# Design review: a minibinder for an SRPBCC domain-containing protein

This site asks a binder to cover exposed hydrophobic side chains while also accommodating the acidic residues and backbone groups of nearby loops, which are costly to strip of water. The target is an SRPBCC domain-containing protein from Alphaproteobacteria, and the binder is a helical minibinder of 74 residues. All structures and binding outcomes here come from computation, not measurement.

Target sequence: MPANPNATSSGYILDRPANTIRFERDFDGSPDQSFQAWTRPEHVTQWWDATGKPLLRCDIDLRVGGKFAFVAQDHPEMPFAGVYREIVPGERLIFDAIGAIGRVTWEKRGPGTHMVVEIACASAEQMEQFVQAGVHAGTSTTLDNLVRHLGKNEAALSA

Starting binder: SEAQRRAVARAVKQFNAEVGGLNFPILQFKILRASPEGAGITEEDVAAFQALARRKLKRIERDFERDLREALAQ

Backbone model:
């Protein structure tokens, strides 16, 4: 009997009525630790690339309207770049990238954290382009990398 | 064999990760091309990017064929 009828084995949910790809993860660390892992270049470098390779470059100007750019080793010609919309440490991180809105929210659940990540596409057409390119599967992998990173780096993230 | 199945699964997982890593930059380029920021991108730039992506895919496929051959030889 399923404990969560909305959970998927693939680690993502395609919410087509809302033009949104949603990911949910539970981990033992705090919301602040995950926020630091998303916003400190020395951490983002380690988990962002789905292939497991560290980023060549990770530029973050962590302020509303600030820009970020992540450069993967295998594809330095096309950085993943965007602009921060909202920054609420340990609660919410919202940014524009690749024509969509990324939303990360954290909610403390007992000794751990429930993290929701959403890719809110501008249209049904854009969402289908993202799915066709495997964005849902790739993001699911990067979030698995993040959860692994959080488990390995608790002391560093607590500082 | 069991060992062969595990080795094949590892090769497939690696291949899928590398193909996914190629597909995302391609999507990013398409979106950039369609945006105001991409107004300076010429048809020559598009062709160069596509040629690079094809070379990367051929390398990924070659590496997968090698990995698969090695896995099945166990």

In the starting model, the binder's first helix lies against target residues including H75, M78, F80, I98 and F130. Its second helix reaches the target loop at D74, H75 and E77. Each round makes one or more swaps in the working design, meaning the best binder so far, and only a round that improves on it is carried forward.

## Round 1: G21L+F49H+K56N

Binder G21 makes a backbone hydrogen bond to target H75, and binder F49 grazes target E77 and M78. Binder K56 hydrogen-bonds to the target's D74 backbone, packs against and bonds to its H75, and forms a salt bridge with its E77. Placed in the working design, G21L+F49H+K56N shifts predicted binding sharply for the worse.

No reliable bound structure emerges. Short, neutral asparagine cannot reproduce lysine's salt bridge, though any of the three swaps could contribute.

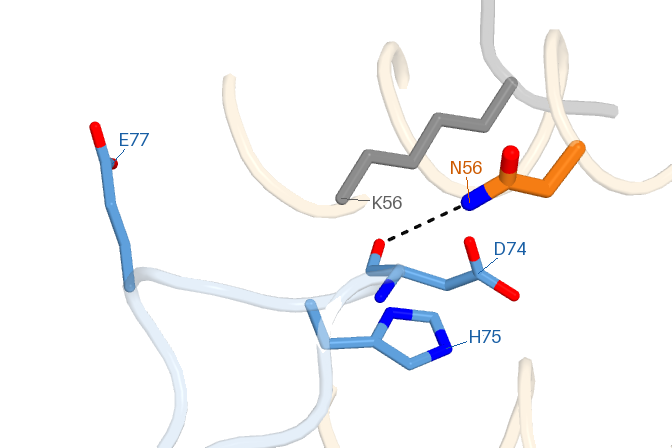
K56N is shown by target D74, H75 and E77, with the old side chain gray, the new one orange and target residues blue. Each close-up shows one of several predicted models, with close polar atoms joined by dashes; a bond that most other predictions lack is treated as absent in the text.

## Round 2: L27V

Binder L27 rests against target Q129, F130 and A133. For L27V, the computed call is much weaker binding than the working design's.

The model cannot place this variant with confidence. Valine is still hydrophobic but is shorter and branches nearer the backbone, so the patch may depend on leucine's shape.

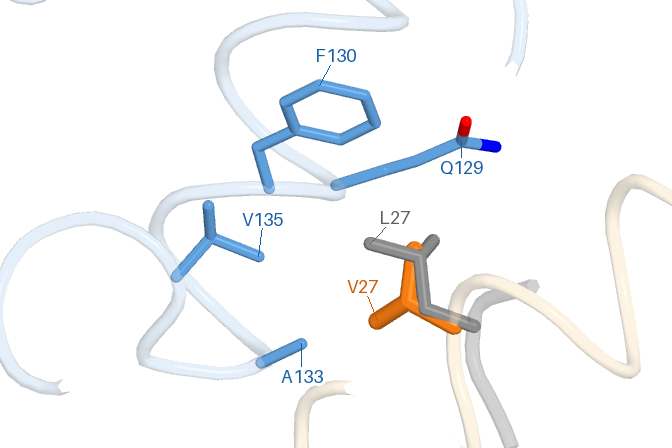
L27V appears with target Q129, F130, A133 and V135.

## Round 3: K56R

This swap keeps the positive charge with which binder K56 meets target D74, H75 and E77. The predicted interface with K56R is likely worse than that of the working design.

Arginine's contacts are unknown because the complex is uncertain. Charge alone seems insufficient to preserve the fit in this version of the binder.

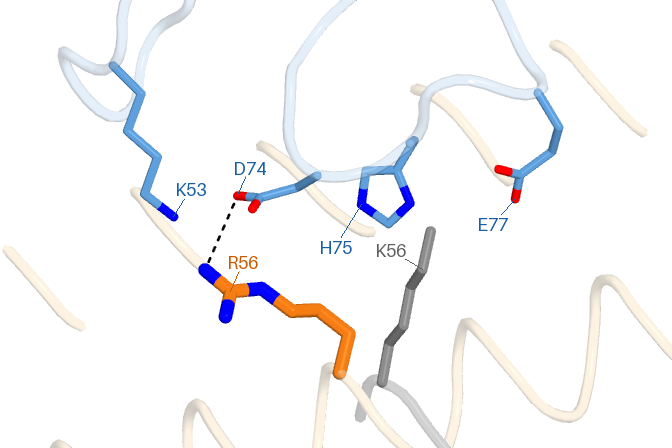
K56R is drawn among target K53, D74, H75 and E77.

## Round 4: F24A+L27G+K56M

Binder F24 sits against target F80, I98 and V135, while binder L27 covers the patch around target F130 and binder K56 pairs with target E77. F24A+L27G+K56M is expected to leave the binder holding the target far less tightly.

No dependable binding geometry results. The swaps remove two hydrophobic side chains and a charge, and put flexible glycine in a helix. Each is a plausible cost, but they cannot be separated here.

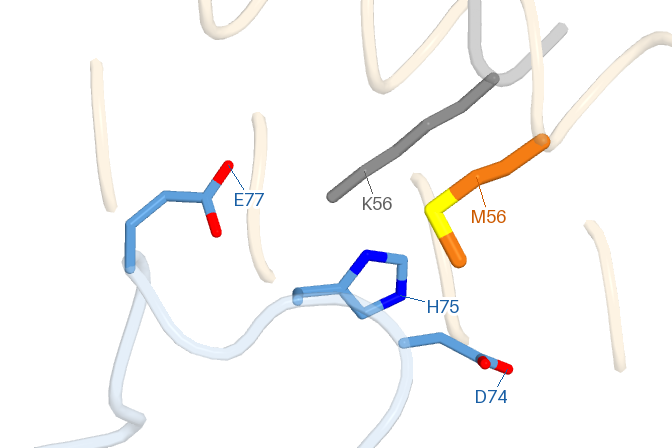
K56M is shown beside target D74, H75 and E77.

## Round 5: Q28A+K56R+R66S

Binder Q28 touches target M78 and I98 and hydrogen-bonds to the backbone of target P79. Binder K56 engages the same loop, while binder R66 has no lasting contact. The Q28A+K56R+R66S variant is predicted to bind much worse.

Its placement is unresolved. The drop exceeds that of K56R alone, which suggests a further cost from losing glutamine's hydrogen bond, although R66S could also unsettle the helix.

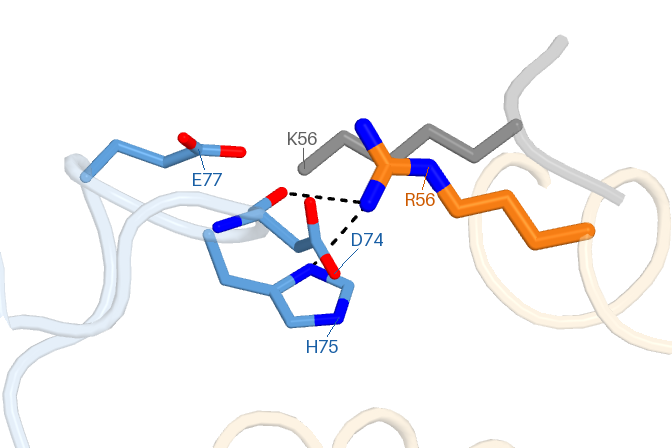
The K56R swap appears with target D74, H75 and E77.

## Round 6: A17S

Binder A17 only brushes target T51. Introducing A17S into the working design moves computed binding in an unfavorable direction.

There is no trustworthy complex to inspect, and so light a contact does not explain the loss. Serine's lower helix propensity is one possibility.

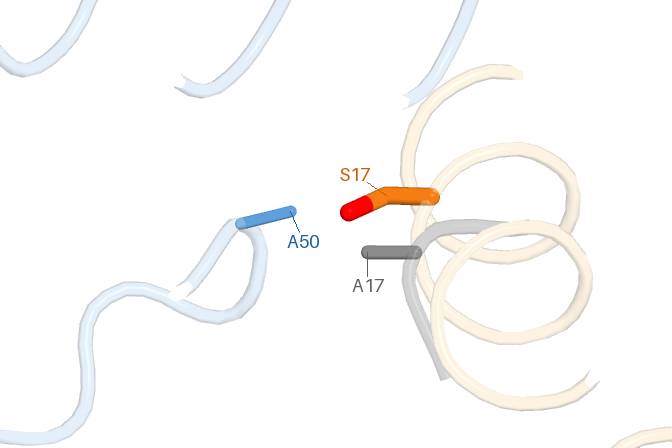
A17S is shown next to target A50.

## Round 7: L22Y

Binder L22 leans on target H75. The prediction for L22Y is greatly weakened binding relative to the working design.

The model settles on no convincing arrangement. Binder G21, P25 and K56 also meet that histidine, so there may be too little room for a rigid tyrosine ring at this position.

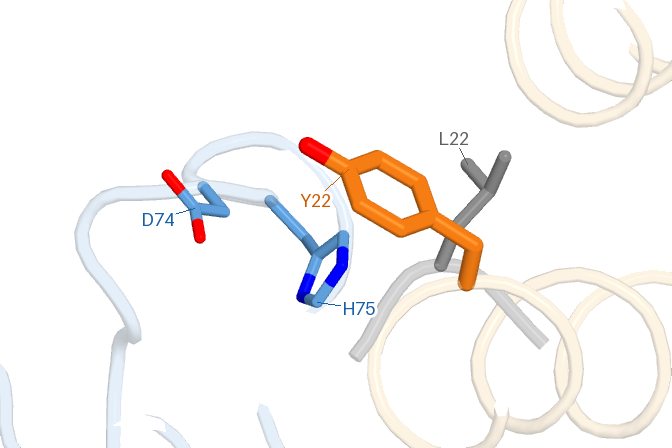
L22Y is drawn with target D74 and H75.

## Round 8: L27I

Here an isomer replaces binder L27, which contacts target Q129, F130 and A133. The modelled interface with L27I is likely far poorer than the working design's.

New contacts cannot be assigned. Since size and hydrophobicity hardly change, the likely cause is branching next to the backbone, a feature shared with valine that alters packing and suits a helix less well.

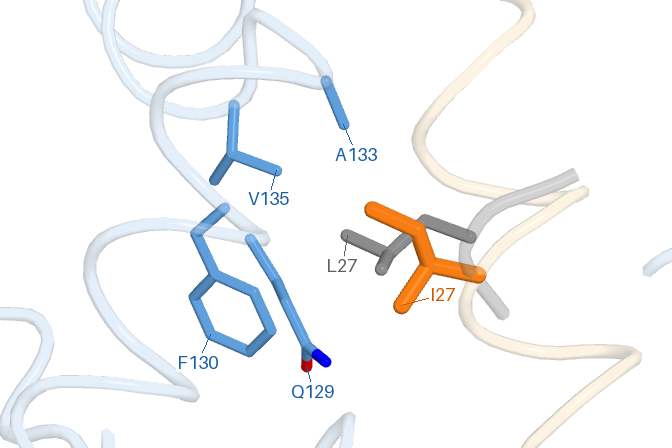
L27I appears among target Q129, F130, A133 and V135.

## Round 9: Q28F+L52S+K56L

All three binder residues meet one target loop: Q28 bonds to the loop's P79 backbone, L52 lies against its E77, and K56 pairs with that glutamate. Q28F+L52S+K56L probably leaves the binder far less tightly bound, according to the prediction.

The bound state is poorly defined. Phenylalanine and leucine cannot supply the side-chain hydrogen bonds they replace, and serine offers less packing surface, so the loop may lose several partners at once.

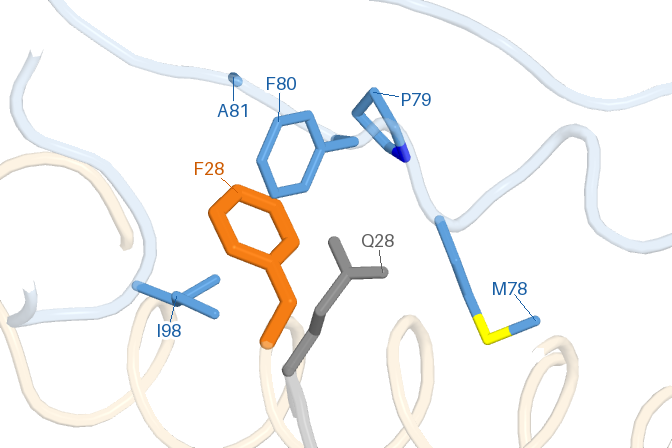
Q28F is shown with target M78, P79, F80, A81 and I98.

## Round 10: G21N

Binder G21 has no side chain and bonds to target H75 through its backbone. The G21N variant is predicted to bind far better, and it becomes the working design.

Binder N21 keeps the backbone bond, adds a hydrogen bond to target D49 and packs against target T51. Its small amide probably helps by giving a partner to an acidic group that glycine cannot reach. Replacing glycine may also steady the helix.

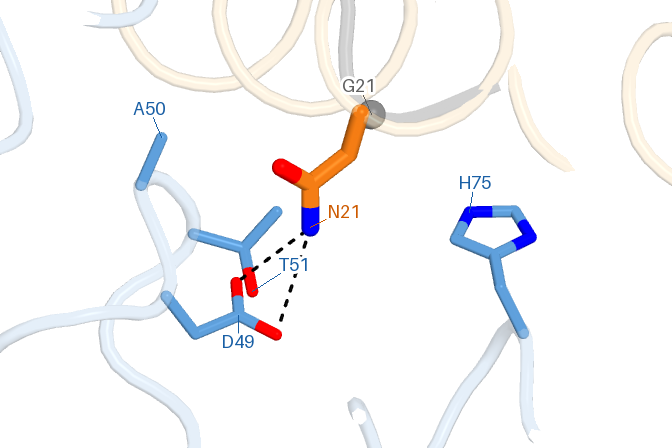
G21N is drawn among target D49, A50, T51 and H75.

## Round 11: Q28I

In the new working design, binder Q28 touches target M78 and bonds to the backbone of target P79. Adding Q28I turns predicted binding strongly for the worse.

The variant has no reliable position on the target. Isoleucine, like the alanine and phenylalanine tried in combination, lacks a side-chain hydrogen-bond donor. This single swap suggests that glutamine's amide matters, though isoleucine's branching may hurt too.

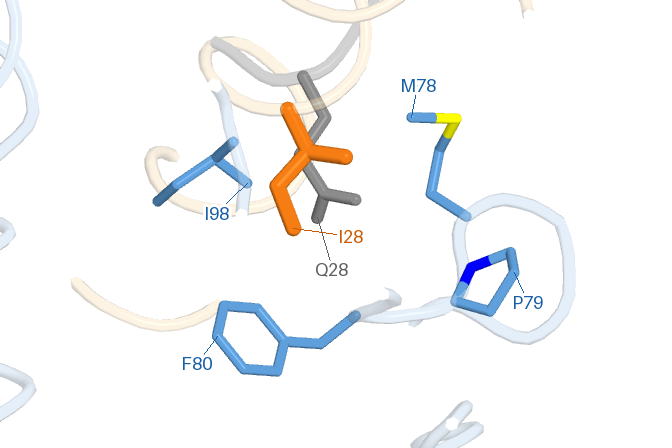
Q28I appears beside target M78, P79, F80 and I98.

## Round 12: K56H

Binder K56 still bonds to the target's D74 backbone and H75 and forms the salt bridge with target E77. For K56H, the computed call is weaker binding than the working design's.

Binder H56 retains the bond to the target's D74 backbone and the packing against H75. It loses the hydrogen bond to target H75, and an ordinary hydrogen bond to target E77 replaces the salt bridge. Elsewhere, binder N21 and N23 gain bonds to the backbones of target A50 and A133, respectively, while binder N21 stops packing against target T51 and binder L27 leaves target A133. Histidine is mostly neutral, and the added bonds apparently do not repay the lost charge pairing and packing.

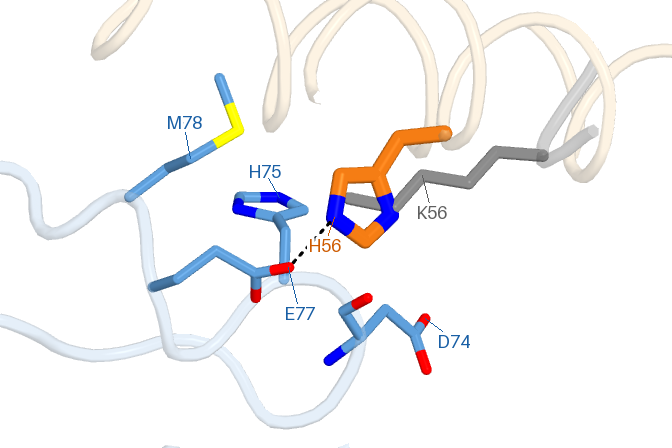
K56H is shown with target D74, H75, E77 and M78.

## Round 13: N21R+F24Y+L27M

Binder N21 contacts target D49, T51 and H75. Binder F24 lies against target F80, I98 and V135, and binder L27 against target F130 and A133. The predicted interface with N21R+F24Y+L27M is likely much worse than that of the working design.

No clear complex shows which swap is responsible. Arginine may be too long, tyrosine may push a hydroxyl into a nonpolar patch, and methionine lacks leucine's branched shape.

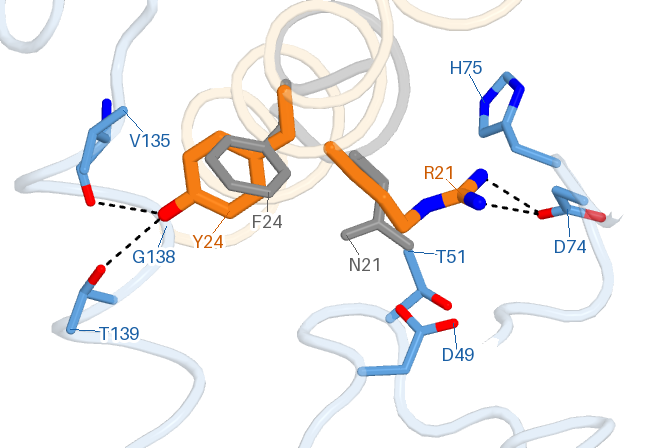
N21R and F24Y are drawn with target residues including D49, T51, H75 and V135.

## Round 14: L27K

Binder L27 packs against target F130 and A133. L27K is expected to leave the binder attached far less tightly.

The model gives no firm placement for the lysine. A charged group is probably a poor partner for these nonpolar residues, and leucine's shape is again lost.

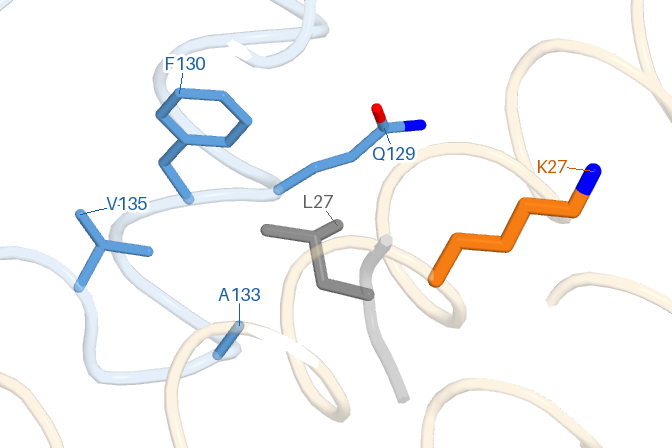
L27K appears with target Q129, F130, A133 and V135.

## Round 15: E18S+P25F+K56R

Binder E18 packs against target T51 but sits near the like charge of target D74. Binder P25 touches target H75 and M78, and binder K56 engages target D74, H75 and E77. The E18S+P25F+K56R variant is predicted to bind far better, and all three swaps join G21N in the working design.

Binder S18 removes the charge conflict and only skims target T51. Binder F25 spreads over target H75, E77 and M78, while binder R56 reproduces lysine's contacts. Binder Q14 and Q28 gain bonds to the backbones of target T51 and M78, respectively, and binder L32 now meets target M78. In exchange, binder N21 loses its contacts with target T51 and H75, and binder L52 leaves target E77.

Less repulsion, broader aromatic packing and removal of a helical proline could all contribute. No swap can take sole credit, and K56R on its own weakens predicted binding in the starting design.

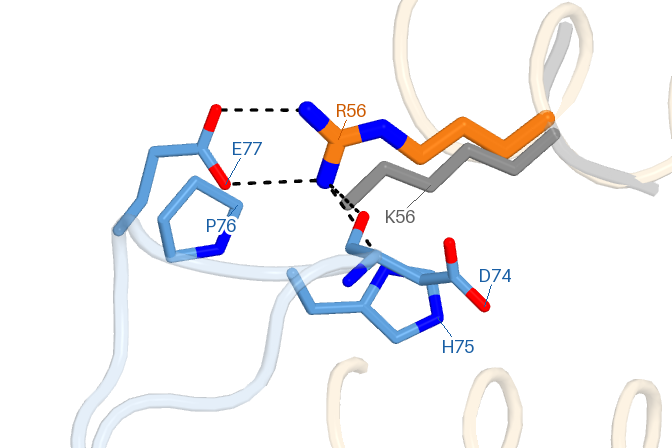
K56R is shown among target D74, H75, P76 and E77.

## Round 16: L27V

In this working design, binder L27 touches target Q129, F130 and A133. Placed in this background, L27V shifts predicted binding unfavorably.

Binder V27 reaches only target F130. Binder N23 picks up target A133, and binder I31 picks up target I98 and F130, but target M78 loses its backbone bond to binder Q28 and its packing with binder L32. The neighbors seem to compensate only partly for the shorter side chain.

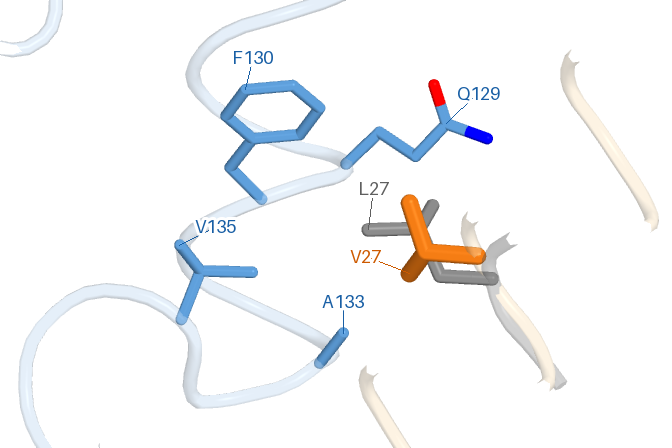
L27V is drawn beside target Q129, F130, A133 and V135.

## The resulting design

The best design comes from round 15 and carries E18S+G21N+P25F+K56R. It is predicted to bind far better than the start, with a confidently modelled interface.

Final binder: SEAQRRAVARAVKQFNASVGNLNFFILQFKILRASPEGAGITEEDVAAFQALARRRLKRIERDFERDLREALAQ

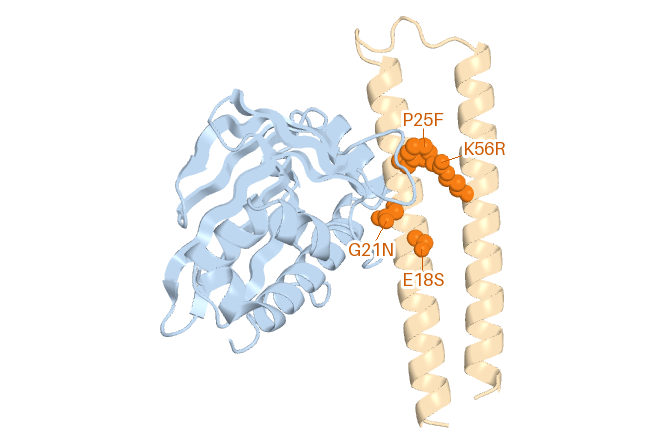
The whole final complex shows the target in pale blue and the binder in pale orange, with side chains that differ from the start as orange spheres.

## What this target wants from a binder

On the hydrophobic side, the predictions favor leucine at binder position 27, against target Q129, F130 and A133. Valine, isoleucine and lysine each do worse there. Binder F24 covers target F80, I98 and V135 and looks worth keeping, although it is only changed in combination.

At the loops, the predictions favor well-placed hydrogen-bond donors: binder N21 for target D49, binder Q28 for the backbone of target M78 and P79, and a long, positive side chain at binder position 56 for target E77. Whether arginine can stand in for lysine there appears to depend on the surrounding swaps. Binder A17 and L22 are preferred over serine and tyrosine, respectively. A small neutral residue at binder position 18 and an aromatic one at 25 are supported as a set with R56.

The predictions argue against shortening, rebranching or charging binder L27, making the loop-facing donors hydrophobic, or giving up the charge at binder position 56. More tentatively, they argue against placing an acidic side chain near target D74.